Engineer: A phenylalanine on a strand near the target's C-terminus sits at the heart of this site. The target is the molybdopterin synthase catalytic subunit from Desulfoplanes formicivorans.

Target sequence: MDLTALIEEIKQHPRFEDVGMVLSHSGYVRRLSRNGRQVTGFRVDVDDVKCKAVIEEGLAEPGIVDIKLWFNAGKVLGIGDPVMLLVVAGDNRDNVFACLQKTLNRLEEVGAKKKQEFFEEI

Starting minibinder, 69 residues: DKFKFTDEFYDFLLDSVKKYADGDESSLPIIWVDEDGNLYLTIVDYDYYEDDGEYWISSARIYNLTKLQ

Predicted structure:
Amino acid sequence: MDLTALIEEIKQHPRFEDVGMVLSHSGYVRRLSRNGRQVTGFRVDVDDVKCKAVIEEGLAEPGIVDIKLWFNAGKVLGIGDPVMLLVVAGDNRDNVFACLQKTLNRLEEVGAKKKQEFFEEI
Amino acid sequence: DKFKFTDEFYDFLLDSVKKYADGDESSLPIIWVDEDGNLYLTIVDYDYYEDDGEYWISSARIYNLTKLQ
Repeated sequence: MDLTALIEEIKQHPRFEDVGMVLSHSGYVRRLSRNGRQVTGFRVDVDDVKCKAVIEEGLAEPGIVDIKLWFNAGKVLGIGDPVMLLVVAGDNRDNVFACLQKTLNRLEEVGAKKKQEFFEEI
Repeated sequence: DKFKFTDEFYDFLLDSVKKYADGDESSLPIIWVDEDGNLYLTIVDYDYYEDDGEYWISSARIYNLTKLQ
């Protein structure tokens, strides 16, 4: 999935004239996980129904025009591979920051994504 | 040099979890040998989701036992 393509889709939105900010979150596989272990593989599995529900919640937030979400799901990823893209378009930065943060937290809270990390120990 | 974690290996781990998972446990140790004769220990952390009726892997740790000597 290409971030530029998602932004171009947002520019085609009927209400793009109301957009003052587009903010993206790009997630990648790191060499070391937060626990300091050496990552050898990464996988994310998603519940599409729950993802859609969270996006609908975000679209109802103040000033939000469009939200695009993509996961590189269902396969093993290596270091440096893209994991996800979340793009939020809205009227101003306060609304966009709030929506992006809330949407990320909601995806976690409802269990819409399940992260799997695989480590090579020395 | 470095272990390559492939989709095929993921499937092997998941199949092992489906066969050997114990409802009271959340980790499965697997001892296996690769095609070059290297001995490995892999500790698979897993969960069961009743909504889906499926096991899923939360993480795994791969130890090359041949290189520990």

How do they meet?

Analyst: Both the structures and the binding outcomes here come from modeling, with nothing measured. That phenylalanine, target F118, touches binder F5, Y10, I57 and A60. The binder's third strand pairs with the backbone of target E117, F119 and E121, while its first helix lies against target R43, K75 and V76.

Engineer: What does Y49D do in the binder's second strand?

Analyst: Y49 rests against target K114. Predicted affinity rises with the swap, making this variant the incumbent, the design that further swaps build on. D49 forms a salt bridge with that lysine, and binder D51 and D52 gain bridges to target K50 and K114, respectively. Charge pairing probably outweighs the loosened contact between binder I57 and target F118.

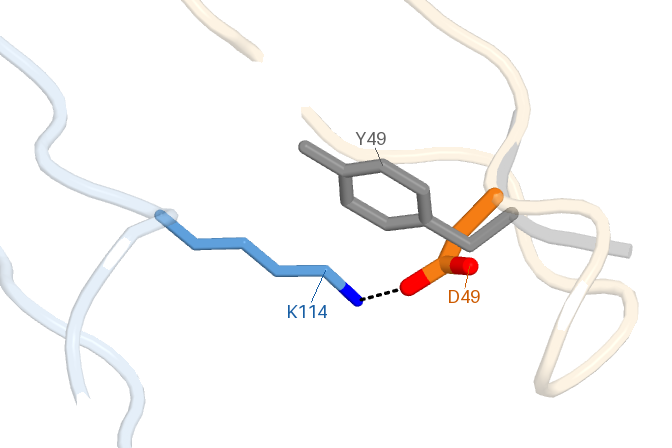
Y49D beside target K114, with the old side chain gray, the new one orange and target residues blue. Throughout, dashed lines are the polar contacts of just the one model drawn; the discussion ignores those that don't recur across predictions.

Engineer: And I57V, in the third strand?

Analyst: I57 only grazes target Q116 and F118. Valine ranks worse. It does settle against F118, and binder S59 gains a hydrogen bond to the target backbone, but binder Y10 loses its bond to target R43, which may be the cost.

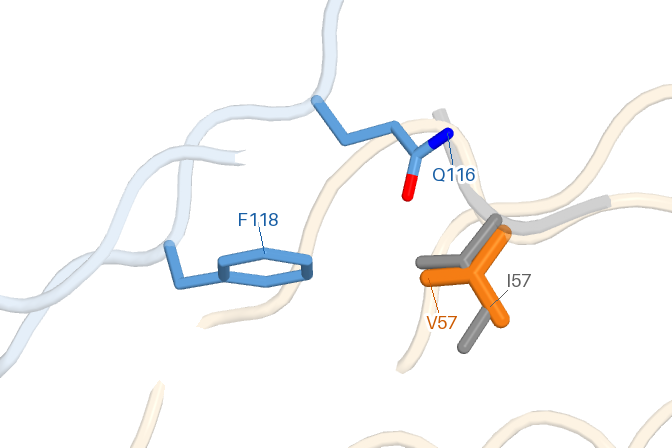
I57V with target Q116 and F118.

Engineer: What about S58V next door?

Analyst: S58 lies at the fringe of target K115, Q116 and E117. The variant ranks about level, so serine stays. Valine makes equally faint contact, and renewed packing of binder I57 against target F118 brings no evident benefit.

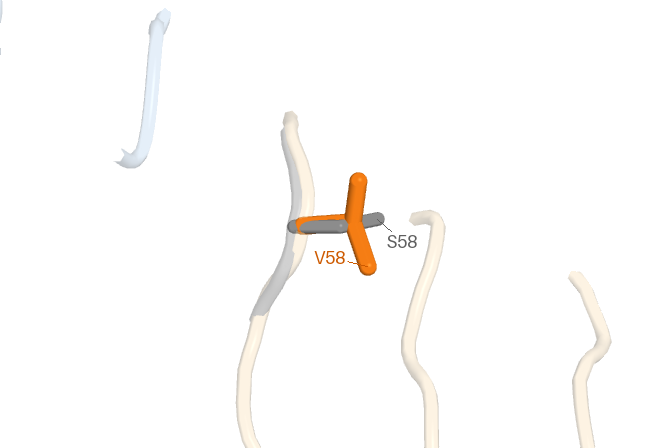
S58V, with no target residue near enough to draw.

Engineer: How does F3W+Y10E fare?

Analyst: F3, in the binder's opening loop, makes backbone hydrogen bonds with target T40 and E120 and leans on E120. Y10, in the first helix, hydrogen-bonds to target R43 and Q116 and contacts R43, V76 and F118. The calculation strongly disfavors the pair and yields no reliable placement. Neither swap can be blamed alone.

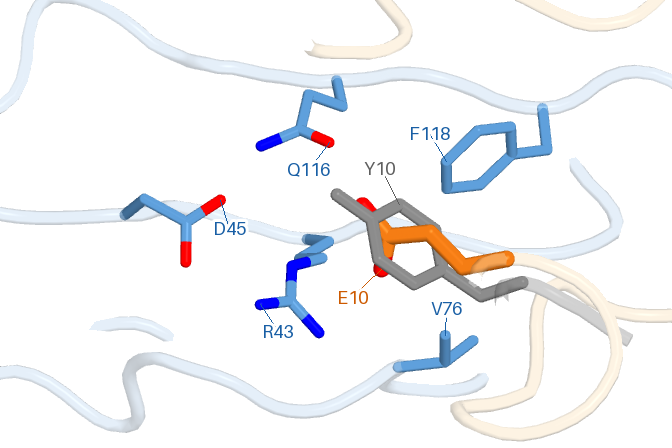
Y10E, overlaid on the earlier design's pose, with target R43, D45, V76, Q116 and F118.

Engineer: What happens with F5H in that opening loop?

Analyst: F5 nestles against target T40, V76 and F118. Predicted affinity falls sharply. Histidine hydrogen-bonds to the T40 backbone, but binder Y10 loses its bond to target R43 and its V76 contact, and binder R61 leaves target F119. A polar ring seems poorly suited to this largely hydrophobic patch.

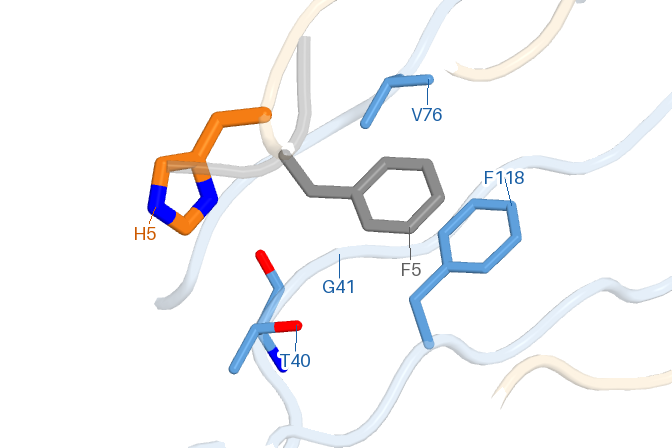
F5H among target T40, G41, V76 and F118.

Engineer: And Y10F?

Analyst: This removes the hydroxyl from the tyrosine that bonds to target R43 and Q116. It scores below the incumbent. The ring still touches target R43, V76, Q116 and F118, but both hydrogen bonds vanish, suggesting that the hydroxyl matters.

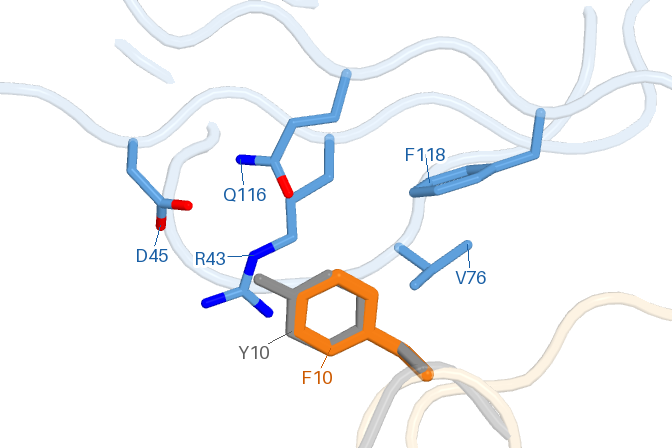
Y10F with target R43, D45, V76, Q116 and F118.

Engineer: What does K2A do, near the binder's N-terminus?

Analyst: K2 just brushes target E120. Predicted affinity is essentially unchanged, and the incumbent stands. Alanine is similarly peripheral, so the lysine apparently contributes little.

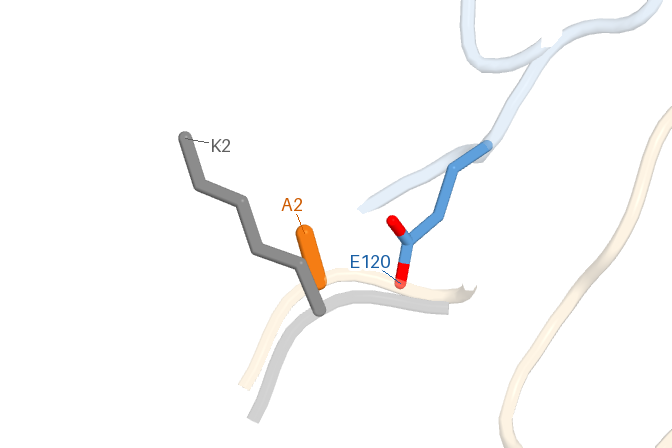
K2A beside target E120.

Engineer: How about D52N+W56Y?

Analyst: D52, in a binder loop, forms a salt bridge with target K114, while W56, on the third strand, lies against target K114 and Q116. The variant is a poorer predicted binder. N52 hardly reaches the lysine and Y56 keeps only the K114 contact, although binder E54 picks up a bridge to it. The lost charge, the smaller ring or both could be responsible.

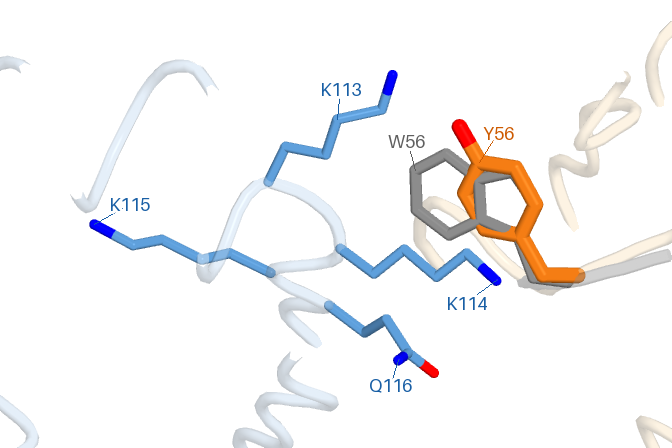
W56Y with target K113, K114, K115 and Q116.

Engineer: And S59Y, along the same strand?

Analyst: S59 has only marginal contact with target E117, F118 and F119. Tyrosine is disfavored by the calculation. It lies across E117 and F119, and binder K2 gains a hydrogen bond to target Q38, but binder R61 loses its F119 contact. The ring may displace a useful neighbor.

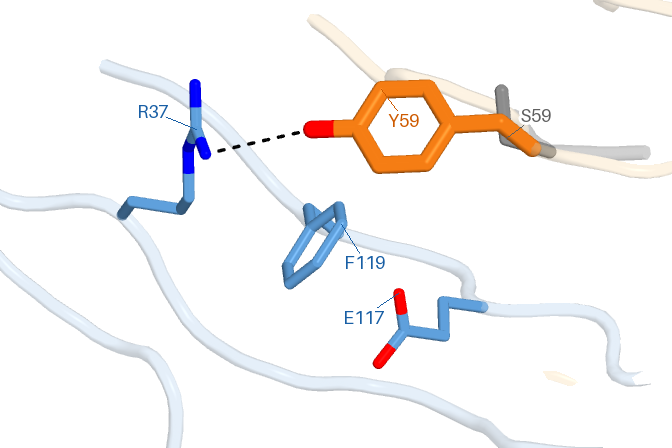
S59Y with target R37, E117 and F119.

Engineer: What comes of K2V?

Analyst: This again replaces the lysine that skims target E120. It scores about even with the incumbent and is not kept. Valine scarcely reaches E120 either, so its branched side chain seems to find nothing to grip.

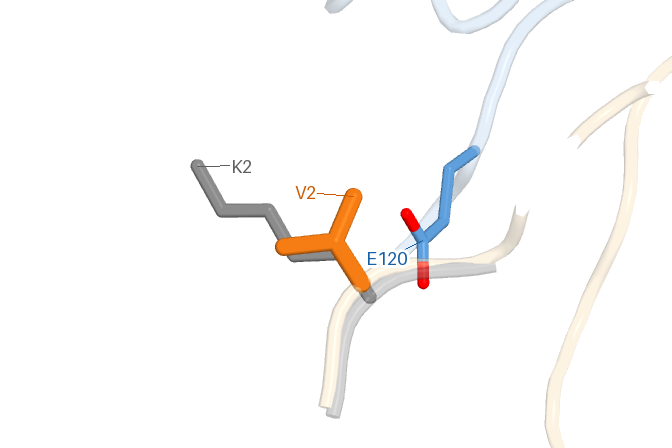
K2V beside target E120.

Engineer: How does R61E+I62L fare in the third strand?

Analyst: R61 touches target F119 and E121, close to the like charge of target R37. I62 pairs with the backbone of F119 and E121. Together the swaps rank worse. E61 gains a salt bridge with R37 but sits near the negative E121. L62 keeps the pairing and adds contact with target E120, while binder F5 slips off target T40. Trading one repulsion for another may matter, but the two effects cannot be separated.

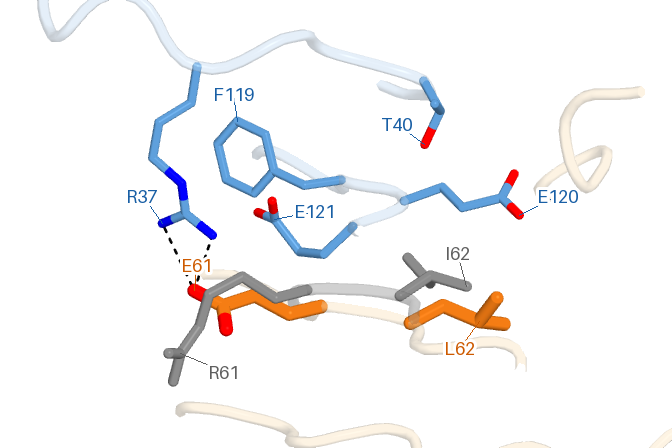
R61E+I62L with target R37, T40, F119, E120 and E121.

Engineer: What about Y10R?

Analyst: The tyrosine spans target R43 and Q116 and the nonpolar V76 and F118. With arginine, predicted affinity falls. It bonds to Q116 and forms a salt bridge with target D45, but gives up V76 and F118 and brings positive charge beside R43. Binder W56 also loses its Q116 contact. Those costs probably exceed the bridge's value.

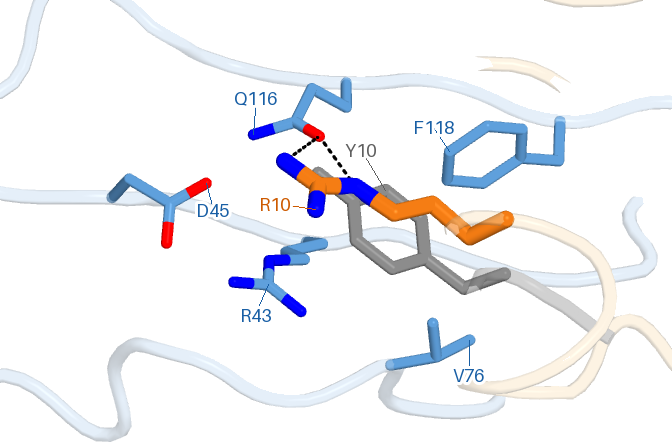
Y10R with target R43, D45, V76, Q116 and F118.

Engineer: And Y10M?

Analyst: A flexible, nonpolar chain replaces the ring that contacts target R43, V76 and F118. The variant ranks far worse, and its bound arrangement is uncertain. Losing both ring and hydroxyl is a plausible cause, though there are no dependable contacts to check.

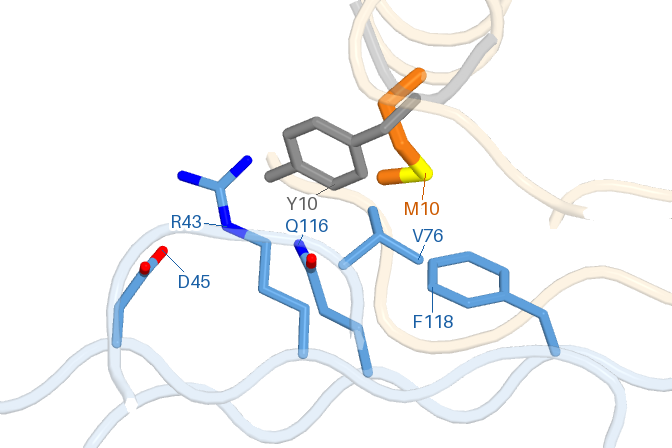
Y10M with target R43, D45, V76, Q116 and F118.

Engineer: What happens with K2R+S58R?

Analyst: K2 grazes target E120, and S58 grazes target K115, Q116 and E117. The calculation favors this pair, which joins Y49D in the incumbent. R2 reaches target Q38 and R31, despite the latter's like charge. R58 restores a backbone hydrogen bond to E117 seen in the starting design, and binder I57 regains target F118. Snugger strand pairing or the added loop contacts could explain the gain, but neither swap is isolated.

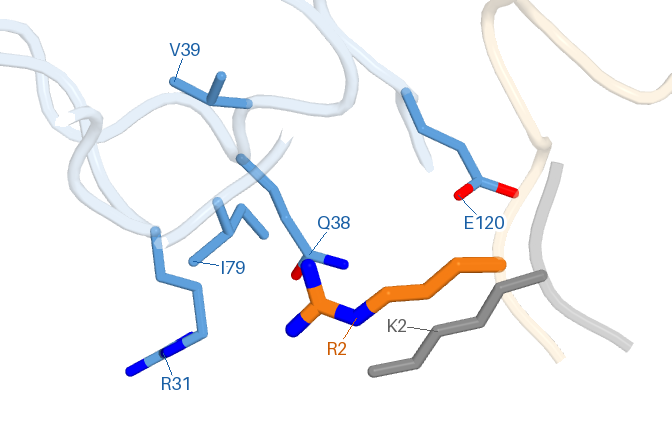
K2R with target R31, Q38, V39, I79 and E120.

Engineer: How about A60K in the third strand?

Analyst: A60 pairs with the backbone of target E117 and F119 and sits against F118. Lysine scores far below the incumbent, with no trustworthy docking. There is probably too little room for a long, charged side chain.

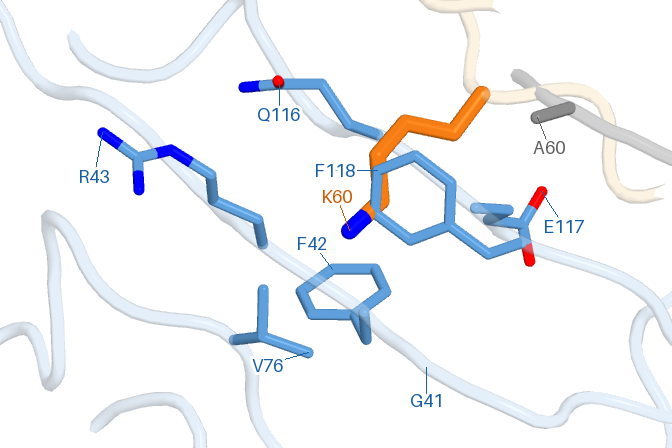
A60K, overlaid on the earlier design's pose, with target G41, F42, R43, V76, Q116, E117 and F118.

Engineer: And F5M?

Analyst: The loop phenylalanine covers target T40, V76 and F118. This variant is a better predicted binder and becomes the incumbent. Methionine keeps those contacts, reaches target G41 and adds a backbone hydrogen bond to T40. Binder R2 also exchanges its repulsion with target R31 for a salt bridge to E120. Unlike histidine, methionine is nonpolar and flexible, which may let the loop settle closer.

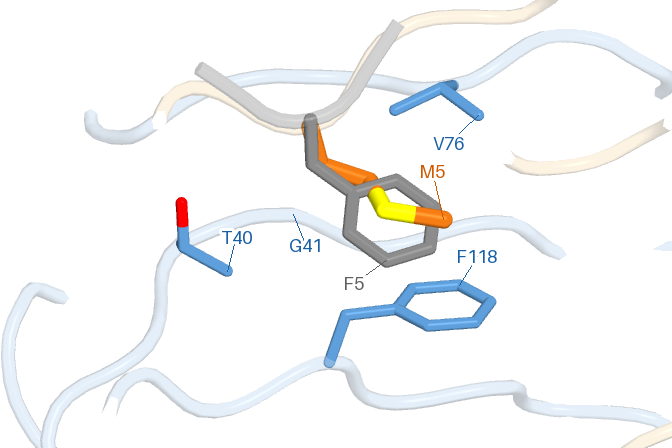
F5M among target T40, G41, V76 and F118.

Engineer: What does A60L do?

Analyst: It enlarges the alanine that faces target F118 within the paired strands. Predicted affinity falls steeply, and the binder cannot be placed with confidence. Since uncharged leucine fares like lysine, bulk is the likelier problem.

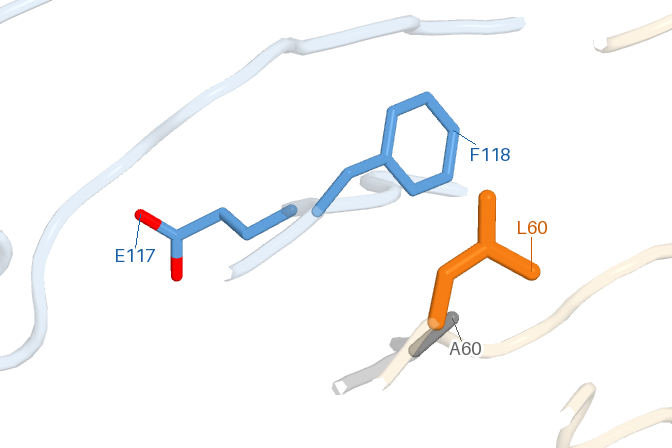
A60L with target E117 and F118.

Engineer: How does Y10Q fare?

Analyst: Y10 still bonds to target R43 and Q116 while touching V76 and F118. Glutamine ranks worse. It retains the Q116 bond and the nonpolar contacts but loses R43. Binder D51 also loses its bridges to target K50 and K113, and binder W56 its Q116 contact. New contacts from binder R2 and S59 apparently cannot compensate.

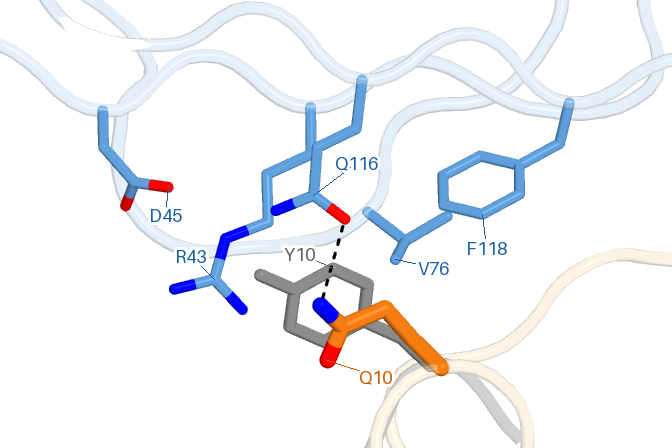
Y10Q with target R43, D45, V76, Q116 and F118.

Engineer: Which design comes out best overall?

Analyst: K2R+F5M+Y49D+S58R, which ranks far better than the start and has a confidently predicted interface.

Its sequence: DRFKMTDEFYDFLLDSVKKYADGDESSLPIIWVDEDGNLYLTIVDYDYDEDDGEYWIRSARIYNLTKLQ

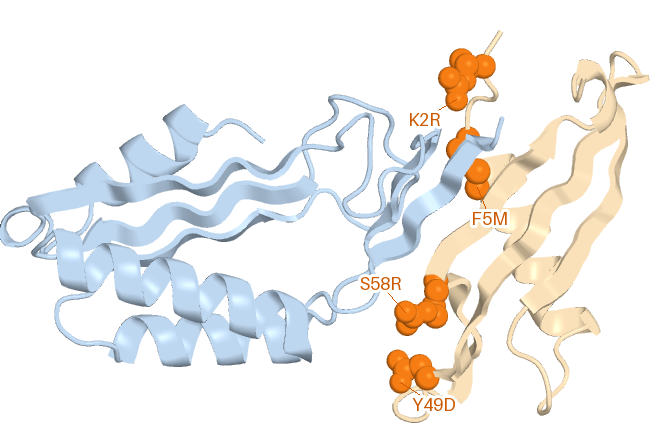
The final complex, with the target pale blue, the binder pale orange and side chains that differ from the start as orange spheres.

Engineer: So what does this target want from a binder?

Analyst: The predictions favor a strand whose positions 58, 60 and 62 pair with the backbone of target E117, F119 and E121. Around target F118, they prefer a small alanine at binder position 60, a hydrophobic side chain at 5, with methionine ahead of phenylalanine, and tyrosine at 10, which combines packing with hydrogen bonds to target R43 and Q116.

At the edges, they favor acidic binder residues at 49, 51 and 52 facing target K50, K113 and K114, and arginines at 2 and 58, supported only as a pair. They disfavor bulk at binder position 60, histidine at 5, valine at 57, tyrosine at 59 and every replacement tried for Y10, even one that adds a salt bridge.